# Shaping a minibinder to a DUF4326 protein

The target is a DUF4326 domain-containing protein from Actinomycetes. Its binding site combines an arginine-rich loop near the N terminus, a loop carrying neighboring aspartate and arginine residues, and a helical patch of alanine, valine and leucine.

Target sequence: MTPARRVQRRRRRGWRKPPGAIIVDRTSRYGNPFTVAAALATGAATTVAEAHQWCRDRYRQWLVGADPRDADVMVVGRTAFDRRWVRAHLHHLRGRTLCCSCPPRLACHADVLADLAERPPATTAGAGHASR

The starting design is a 70-residue minibinder with three helices: NLARRYIKFFYELAAMDEEFEDAVAPVFAKYGKAGGSLSEEQLLEMMKELMKIYEKYKKEREEDEEDDDQ

All structures and binding outcomes here are computed rather than measured. Each candidate makes one or more changes to the binder and is compared with the best design so far.

## 1. How does predicted affinity respond to Ala15Gln, Glu19Asp and Asp64Tyr?

It rises. In helix 1, Gln15 keeps alanine's backbone hydrogen bond to target Arg26 and reaches farther, hydrogen bonding to target Thr35 and resting against Val76. In helix 2, Asp19 keeps the salt bridge to target Arg11 but loses a hydrogen bond to its backbone. In helix 3, Tyr64 lies against target Arg11 and Arg12, which aspartate only grazed.

Aromatic rings make good partners for arginine, though the credit cannot be divided here. All three changes carry forward.

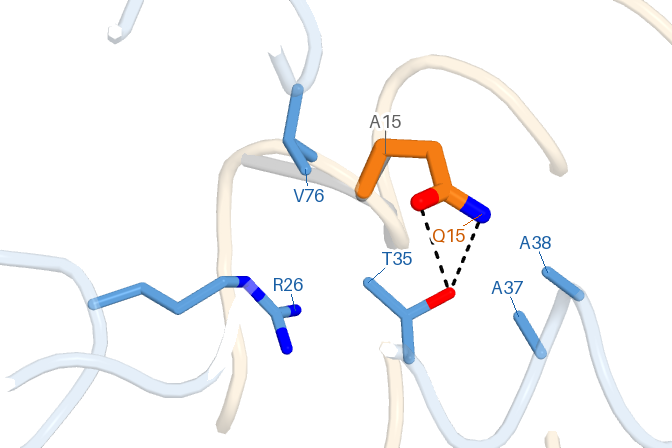
Ala15Gln near target Arg26, Thr35 and Val76, with the old side chain in gray, the new one in orange and target residues in blue. Dashes in these pictures mark polar contacts in a single prediction; the text goes by what most predictions agree on, which may be fewer bonds.

## 2. Does Ala29Pro cost any predicted binding?

Yes, a great deal. Both alanine and proline at this helix 2 position touch target Leu40, so the contacts don't explain the loss. Proline lacks the backbone NH that a helix uses for hydrogen bonding, and it may distort this one. Ala29 stays.

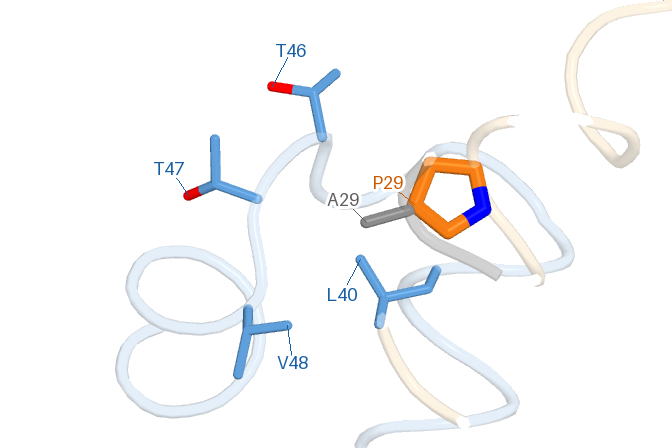
Ala29Pro beside target Leu40, Thr47 and Val48.

## 3. Do Asp19Ser, Asp22Lys and Ala29Lys undermine the modelled interface?

Yes, severely, and the candidate has no reliable predicted placement on the target. Before these helix 2 changes, Asp19 paired with target Arg11, Asp22 skimmed target His52, Ser101 and Pro103, and Ala29 met target Leu40. Removing two acids and adding two lysines plausibly suits an arginine-rich site poorly. None is kept.

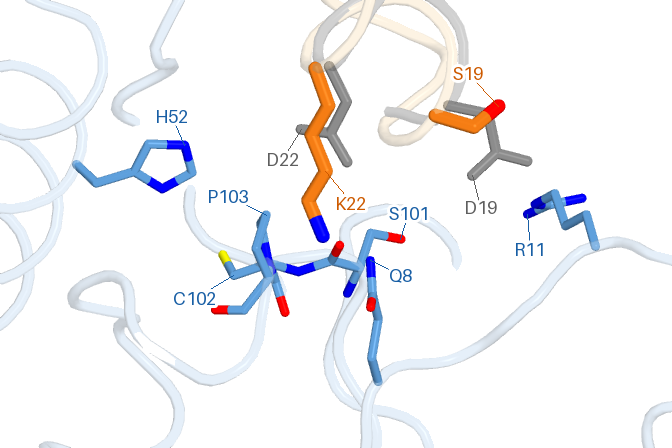
Asp19Ser and Asp22Lys, laid onto the earlier design's pose near target Arg11, His52, Ser101 and Pro103.

## 4. Could we order Lys33Pro without expecting to lose binding?

Yes, predicted binding holds steady. Position 33 lies in the loop after helix 2, and neither residue makes lasting contact with the target. A loop probably accommodates proline more easily than a helix does. With nothing gained, Lys33 stays.

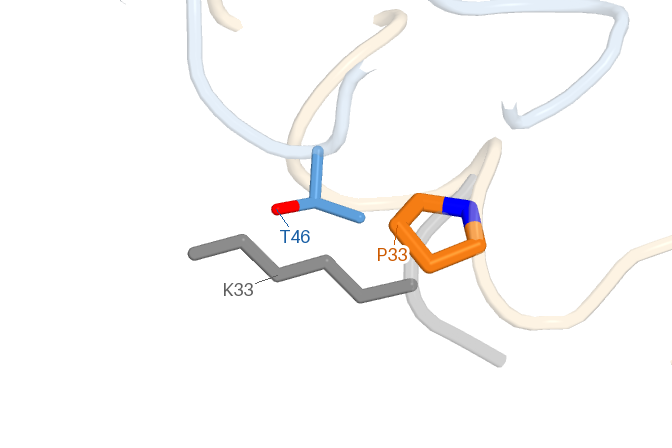
Lys33Pro near target Thr46.

## 5. What do Tyr11Phe, Asp22Glu and Asp69Asn do to the predicted strength of the complex?

They strengthen it. In helix 1, Phe11 covers target Ala37, Ala38 and Ala41 just as tyrosine did. Position 69, near the end of helix 3, has no stable contact either way.

The clearest difference is at position 22, where aspartate was only brushing the target. Glutamate, one carbon longer, hydrogen bonds to target His52 and leans on Pro103. That reach may explain the gain, but it is not tested alone. All three changes carry forward.

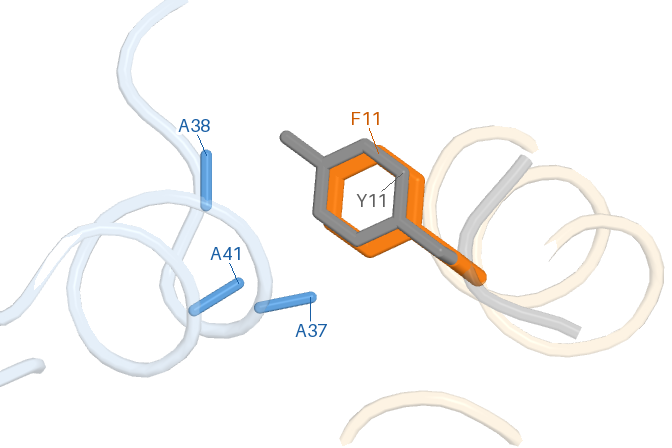
Tyr11Phe beside target Ala37, Ala38 and Ala41.

## 6. Are Glu18Ile, Glu22Ala and Ala29Thr likely to improve, impair or maintain binding?

They likely impair it badly, leaving no trustworthy pose. In helix 2, Glu18 had a salt bridge to target Arg26 and a hydrogen bond to its backbone, while Glu22 bonded to target His52. Isoleucine and alanine side chains can supply none of these. Threonine, less comfortable in a helix than alanine, may add strain next to target Leu40. The changes are dropped.

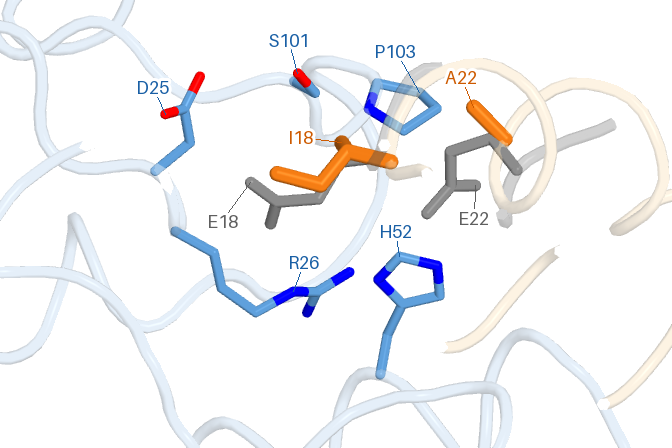
Glu18Ile and Glu22Ala near target Asp25, Arg26, His52 and Pro103.

## 7. How does predicted affinity respond to Asp19Tyr, Glu21Gln and Ala34Ile?

It holds steady. Tyr19 lies against target Arg11, as aspartate did. Gln21, also in helix 2, turns a salt bridge with target Arg26 into a neutral hydrogen bond and keeps the bonds to the backbone of target Val36 and Ala37. In the loop, where Ala34 had no regular partner, Ile34 touches target Ala41 and forms a backbone hydrogen bond with it.

Hydrogen bonding may matter more than charge at position 21, although the new loop contact could be masking a loss. The best design so far stands.

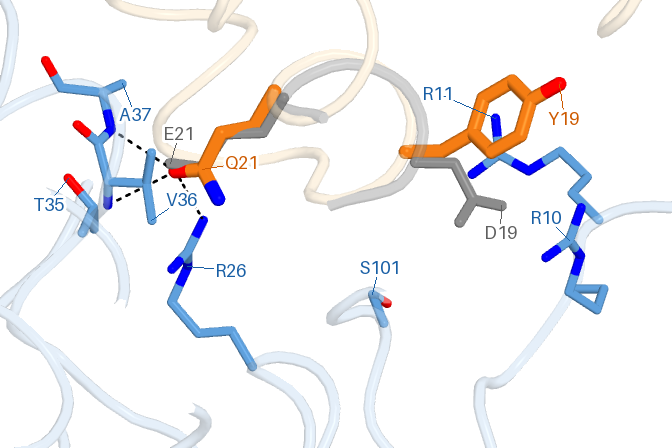
Glu21Gln and Asp19Tyr near target Arg11, Arg26, Val36 and Ala37.

## 8. Do Phe11Tyr, Glu22Gln and Asp67Glu cost any predicted binding?

No, it stays about level. Tyr11 covers the same target alanines as phenylalanine. Gln22 still meets target Pro103 but hydrogen bonds to target Gln8 instead of His52. In helix 3, Glu67 loses aspartate's contact with target Arg13.

Either ring seems acceptable at 11, and position 22 may need polarity and reach more than charge. Nothing carries forward.

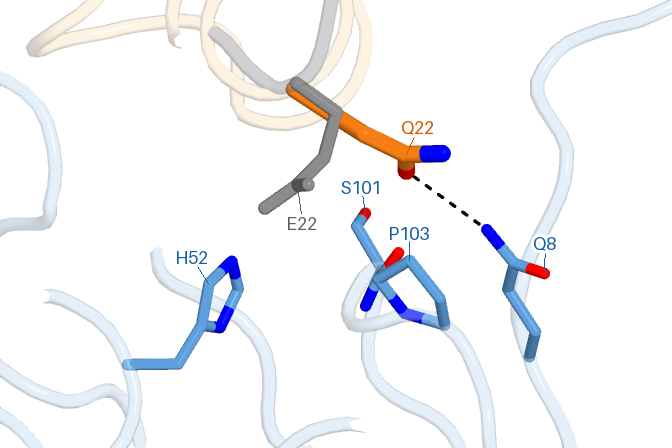
Glu22Gln among target Gln8, His52, Ser101 and Pro103.

## 9. Does Asp68Gln undermine the modelled interface?

No, it builds on it, and predicted binding improves. Asp68, near the end of helix 3, had no persistent contact. Glutamine hydrogen bonds to the backbone of target Trp15 and rests against Arg16. Next door, binder Asp67 gains a salt bridge and a backbone hydrogen bond to target Arg16, while binder Arg61 settles against target Arg11.

This lone change earns the credit. Unlike a charged aspartate, its amide can donate a hydrogen bond, which may help secure the binder's tail. Gln68 carries forward.

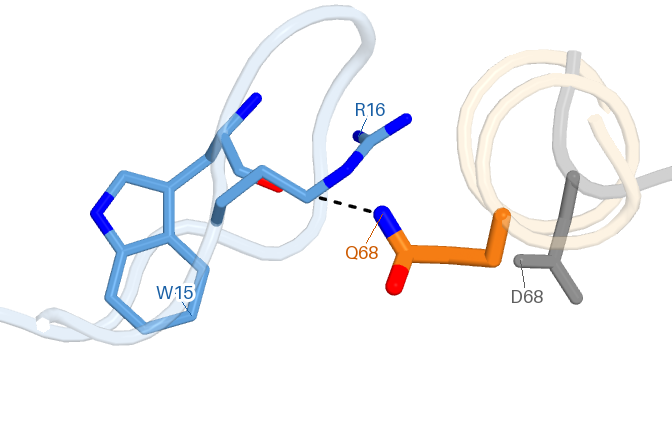
Asp68Gln beside target Trp15 and Arg16.

## 10. Could we order Glu18Met, Asp19Val and Glu21Ala without expecting to lose binding?

No, binding likely drops sharply. Met18 touches target Asp25, Arg26 and Cys100 but loses glutamate's polar bonds to Arg26. Val19 still meets target Arg11, without the salt bridge or the hydrogen bonds to Arg11 and Ser101. Ala21 loses its hold on target Arg26, Val36 and Ala37 altogether.

Nonpolar contact appears to be a poor substitute for this network of bonds along helix 2. The changes are discarded.

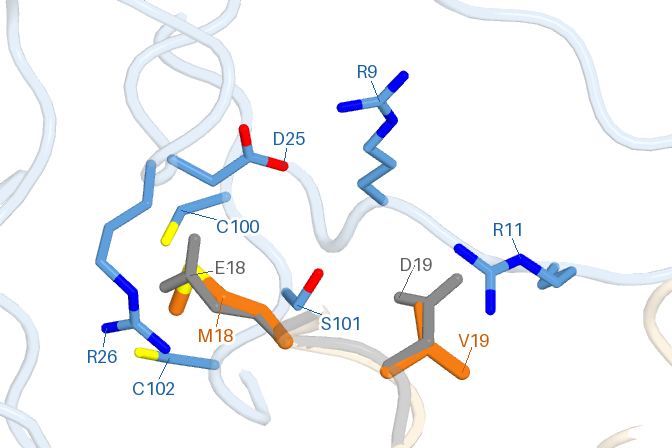
Glu18Met and Asp19Val near target Arg11, Asp25, Arg26, Cys100 and Ser101.

## 11. What do Ala14Leu, Glu21Asp and Tyr64Phe do to the predicted strength of the complex?

They weaken it greatly. In helix 1, Leu14 keeps the backbone hydrogen bond to target Arg26 and adds contact with Ala37. Asp21 retains glutamate's polar bonds but no longer nestles against target Val36 and Ala37. Phe64 meets the same arginines as tyrosine.

Elsewhere, binder Gln15 lets go of target Thr35, and binder Pro26 leaves target Val48. A bulkier residue at 14 and a shorter one at 21 may together shift how the helices sit. None is kept.

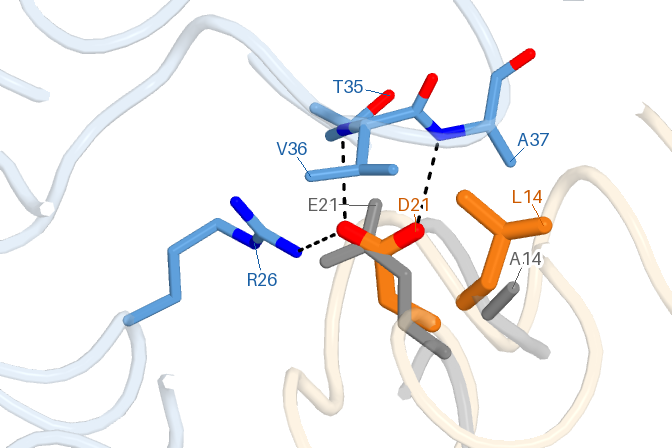
Glu21Asp and Ala14Leu near target Arg26, Thr35, Val36 and Ala37.

## 12. Is Gly35Val likely to improve, impair or maintain binding?

It likely maintains it. Neither residue at this loop position holds on to the target. Binder Lys33 picks up contact with target Gly43, while binder Asp17 loses its salt bridge to target Arg11, and binder Asp19 and Glu22 lose touch with target Ser101. These shifts have no clear net effect, and Gly35 stays.

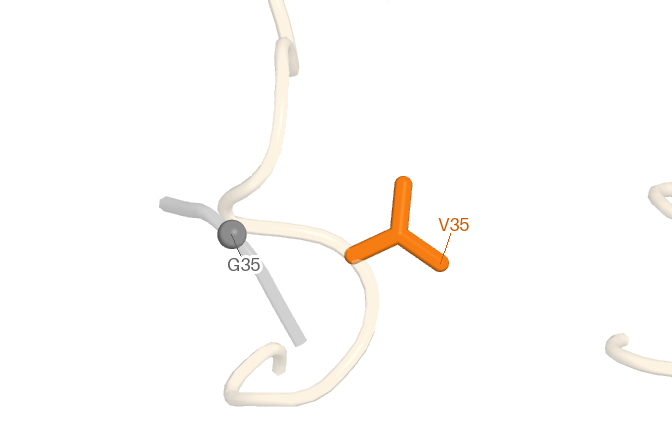
Gly35Val, with the old binder laid onto the new pose and no target residue close enough to draw.

## 13. How does predicted affinity respond to Asp19Gly, Ala29Lys and Glu63Arg?

It falls steeply. Gly19 gives up aspartate's bonds to target Arg11 and Ser101, and glycine also tends to loosen helices. Lys29 reaches target Thr47 as well as Leu40, but binder Ala25 and Pro26 come away from target Val48. In helix 3, Arg63 only grazes target Arg13, as glutamate did.

Added positive charge and a poorly seated helix 2 could both contribute. The changes are dropped.

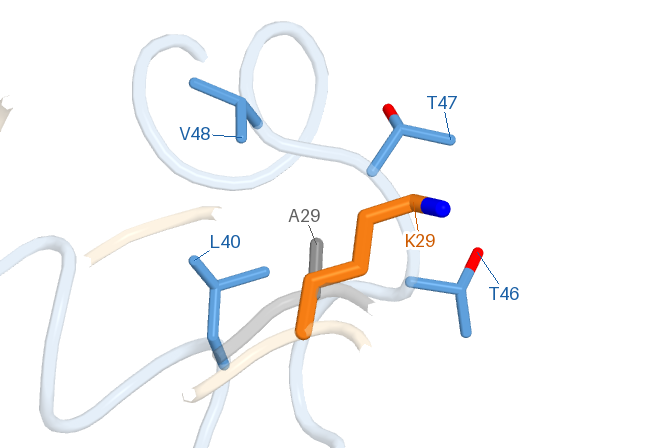
Ala29Lys near target Leu40, Thr47 and Val48.

## 14. Do Glu18Lys, Glu21Leu and Glu63Asp cost any predicted binding?

Yes, heavily, and no convincing bound arrangement emerges. Glu18 and Glu21 both formed salt bridges with target Arg26, whereas Glu63 was only skimming target Arg13. Lysine brings a like charge toward Arg26, and leucine's side chain cannot hydrogen bond to the backbone of target Val36 and Ala37. Those two changes are the likelier culprits, and all three are set aside.

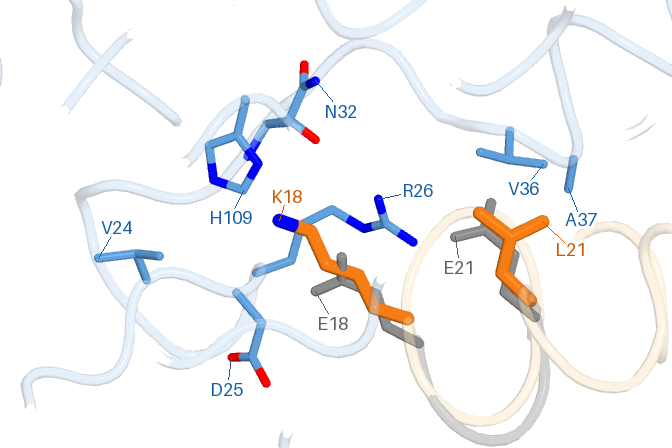
Glu18Lys and Glu21Leu, laid onto the earlier design's pose near target Asp25, Arg26, Val36 and Ala37.

## 15. Does Glu60Asp undermine the modelled interface?

No, predicted binding keeps pace. Glu60, in helix 3, brushes target Arg11 and Arg12, while the shorter aspartate brushes only Arg11. Keeping the charge at such a marginal contact seems to make little difference. Glu60 stays.

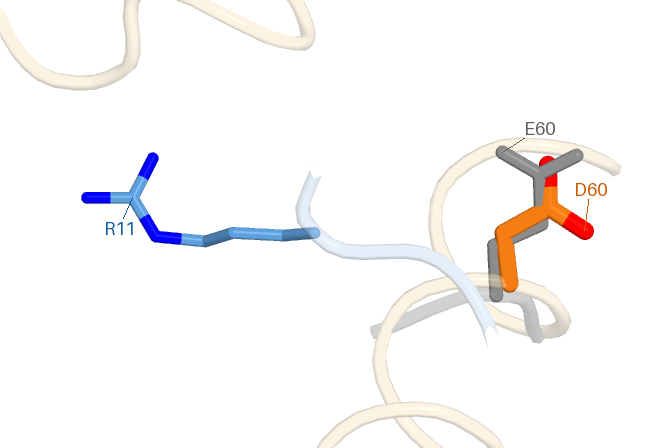
Glu60Asp near target Arg11.

## 16. Could we order Gly36Ala, Ser37Gly and Leu44Glu without expecting to lose binding?

Yes, predicted binding is about the same. Loop positions 36 and 37 and helix 3 position 44 have no sustained target contact before or after, which probably explains the tolerance. Binder Asp17 loses its salt bridge to target Arg11 with no evident penalty. Nothing carries forward.

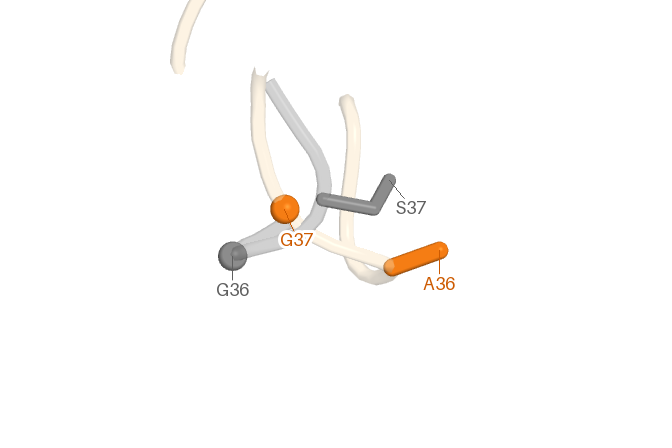
Gly36Ala and Ser37Gly, with the old binder laid onto the new pose and no target residue near enough to show.

## 17. What do Glu18Gln, Ala34Pro and Gly35Val do to the predicted strength of the complex?

They strengthen it. Gln18 gives up the salt bridge to target Arg26 but keeps the hydrogen bond to its backbone, and no longer holds a negative charge beside target Asp25.

Loop positions 34 and 35, previously unengaged, now join in. Pro34 rests on target Thr42 and Gly43, and Val35 meets target Ala41, adding a backbone hydrogen bond. Binder Phe28 also gains contact with target Ala41, and binder Ala29 with target Thr47.

Gly35Val made no clear difference alone, so the gain probably involves proline shaping the loop, reduced repulsion at 18, or both. All three changes carry forward.

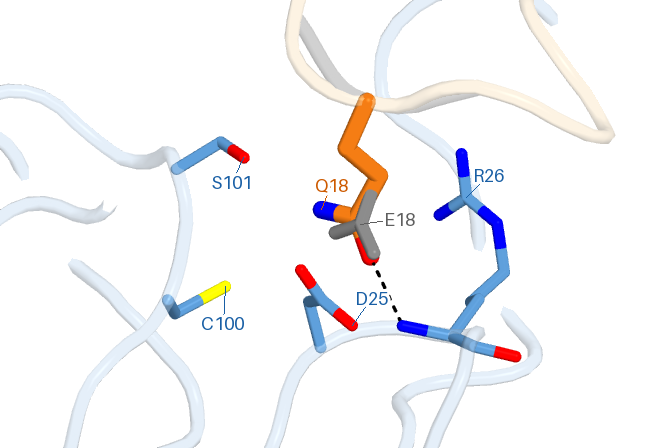
Glu18Gln near target Asp25, Arg26, Cys100 and Ser101.

## The resulting design

Candidate 17 is the best overall, with a confidently modelled interface and far better predicted binding than the start.

Its sequence is: NLARRYIKFFFELAQMDQDFEEAVAPVFAKYGKPVGSLSEEQLLEMMKELMKIYEKYKKEREEYEEDQNQ

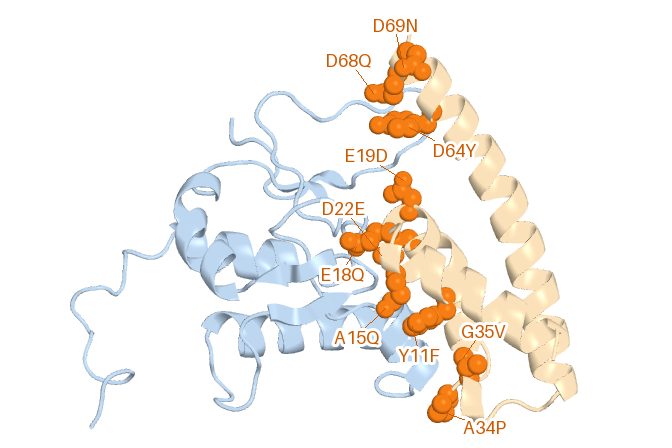
The whole final complex, with the target in pale blue, the binder in pale orange and side chains that differ from the start as orange spheres.

## What this target wants from a binder

The predictions favor a polar core on helix 2. Binder positions 18 and 21 suit glutamate or glutamine, which can reach target Arg26 and nearby backbone, and the best design pairs Gln18 with Glu21. Asp19 faces target Arg11, though tyrosine there was tolerated alongside other changes. Glu22 reaches target His52, and glutamine also appears acceptable.

Around that core, they favor an aromatic ring at binder position 11 over the target's alanines, Gln15 against target Thr35, and compact Ala14 and Ala29. Binder Ala25, Pro26 and Phe28 cover the target's helical patch, with Pro34 and Val35 at its edge. On helix 3, Tyr64, Asp67 and Gln68 follow the target's arginine-rich loop, and Gln68 is the only change shown to improve predicted binding by itself.

The predictions argue against proline at binder position 29. Less directly, because these changes came in groups, they also disfavor adding positive charge along the interface, replacing the polar core with aliphatic residues or glycine, and combining a bulkier residue at 14 with a shorter one at 21.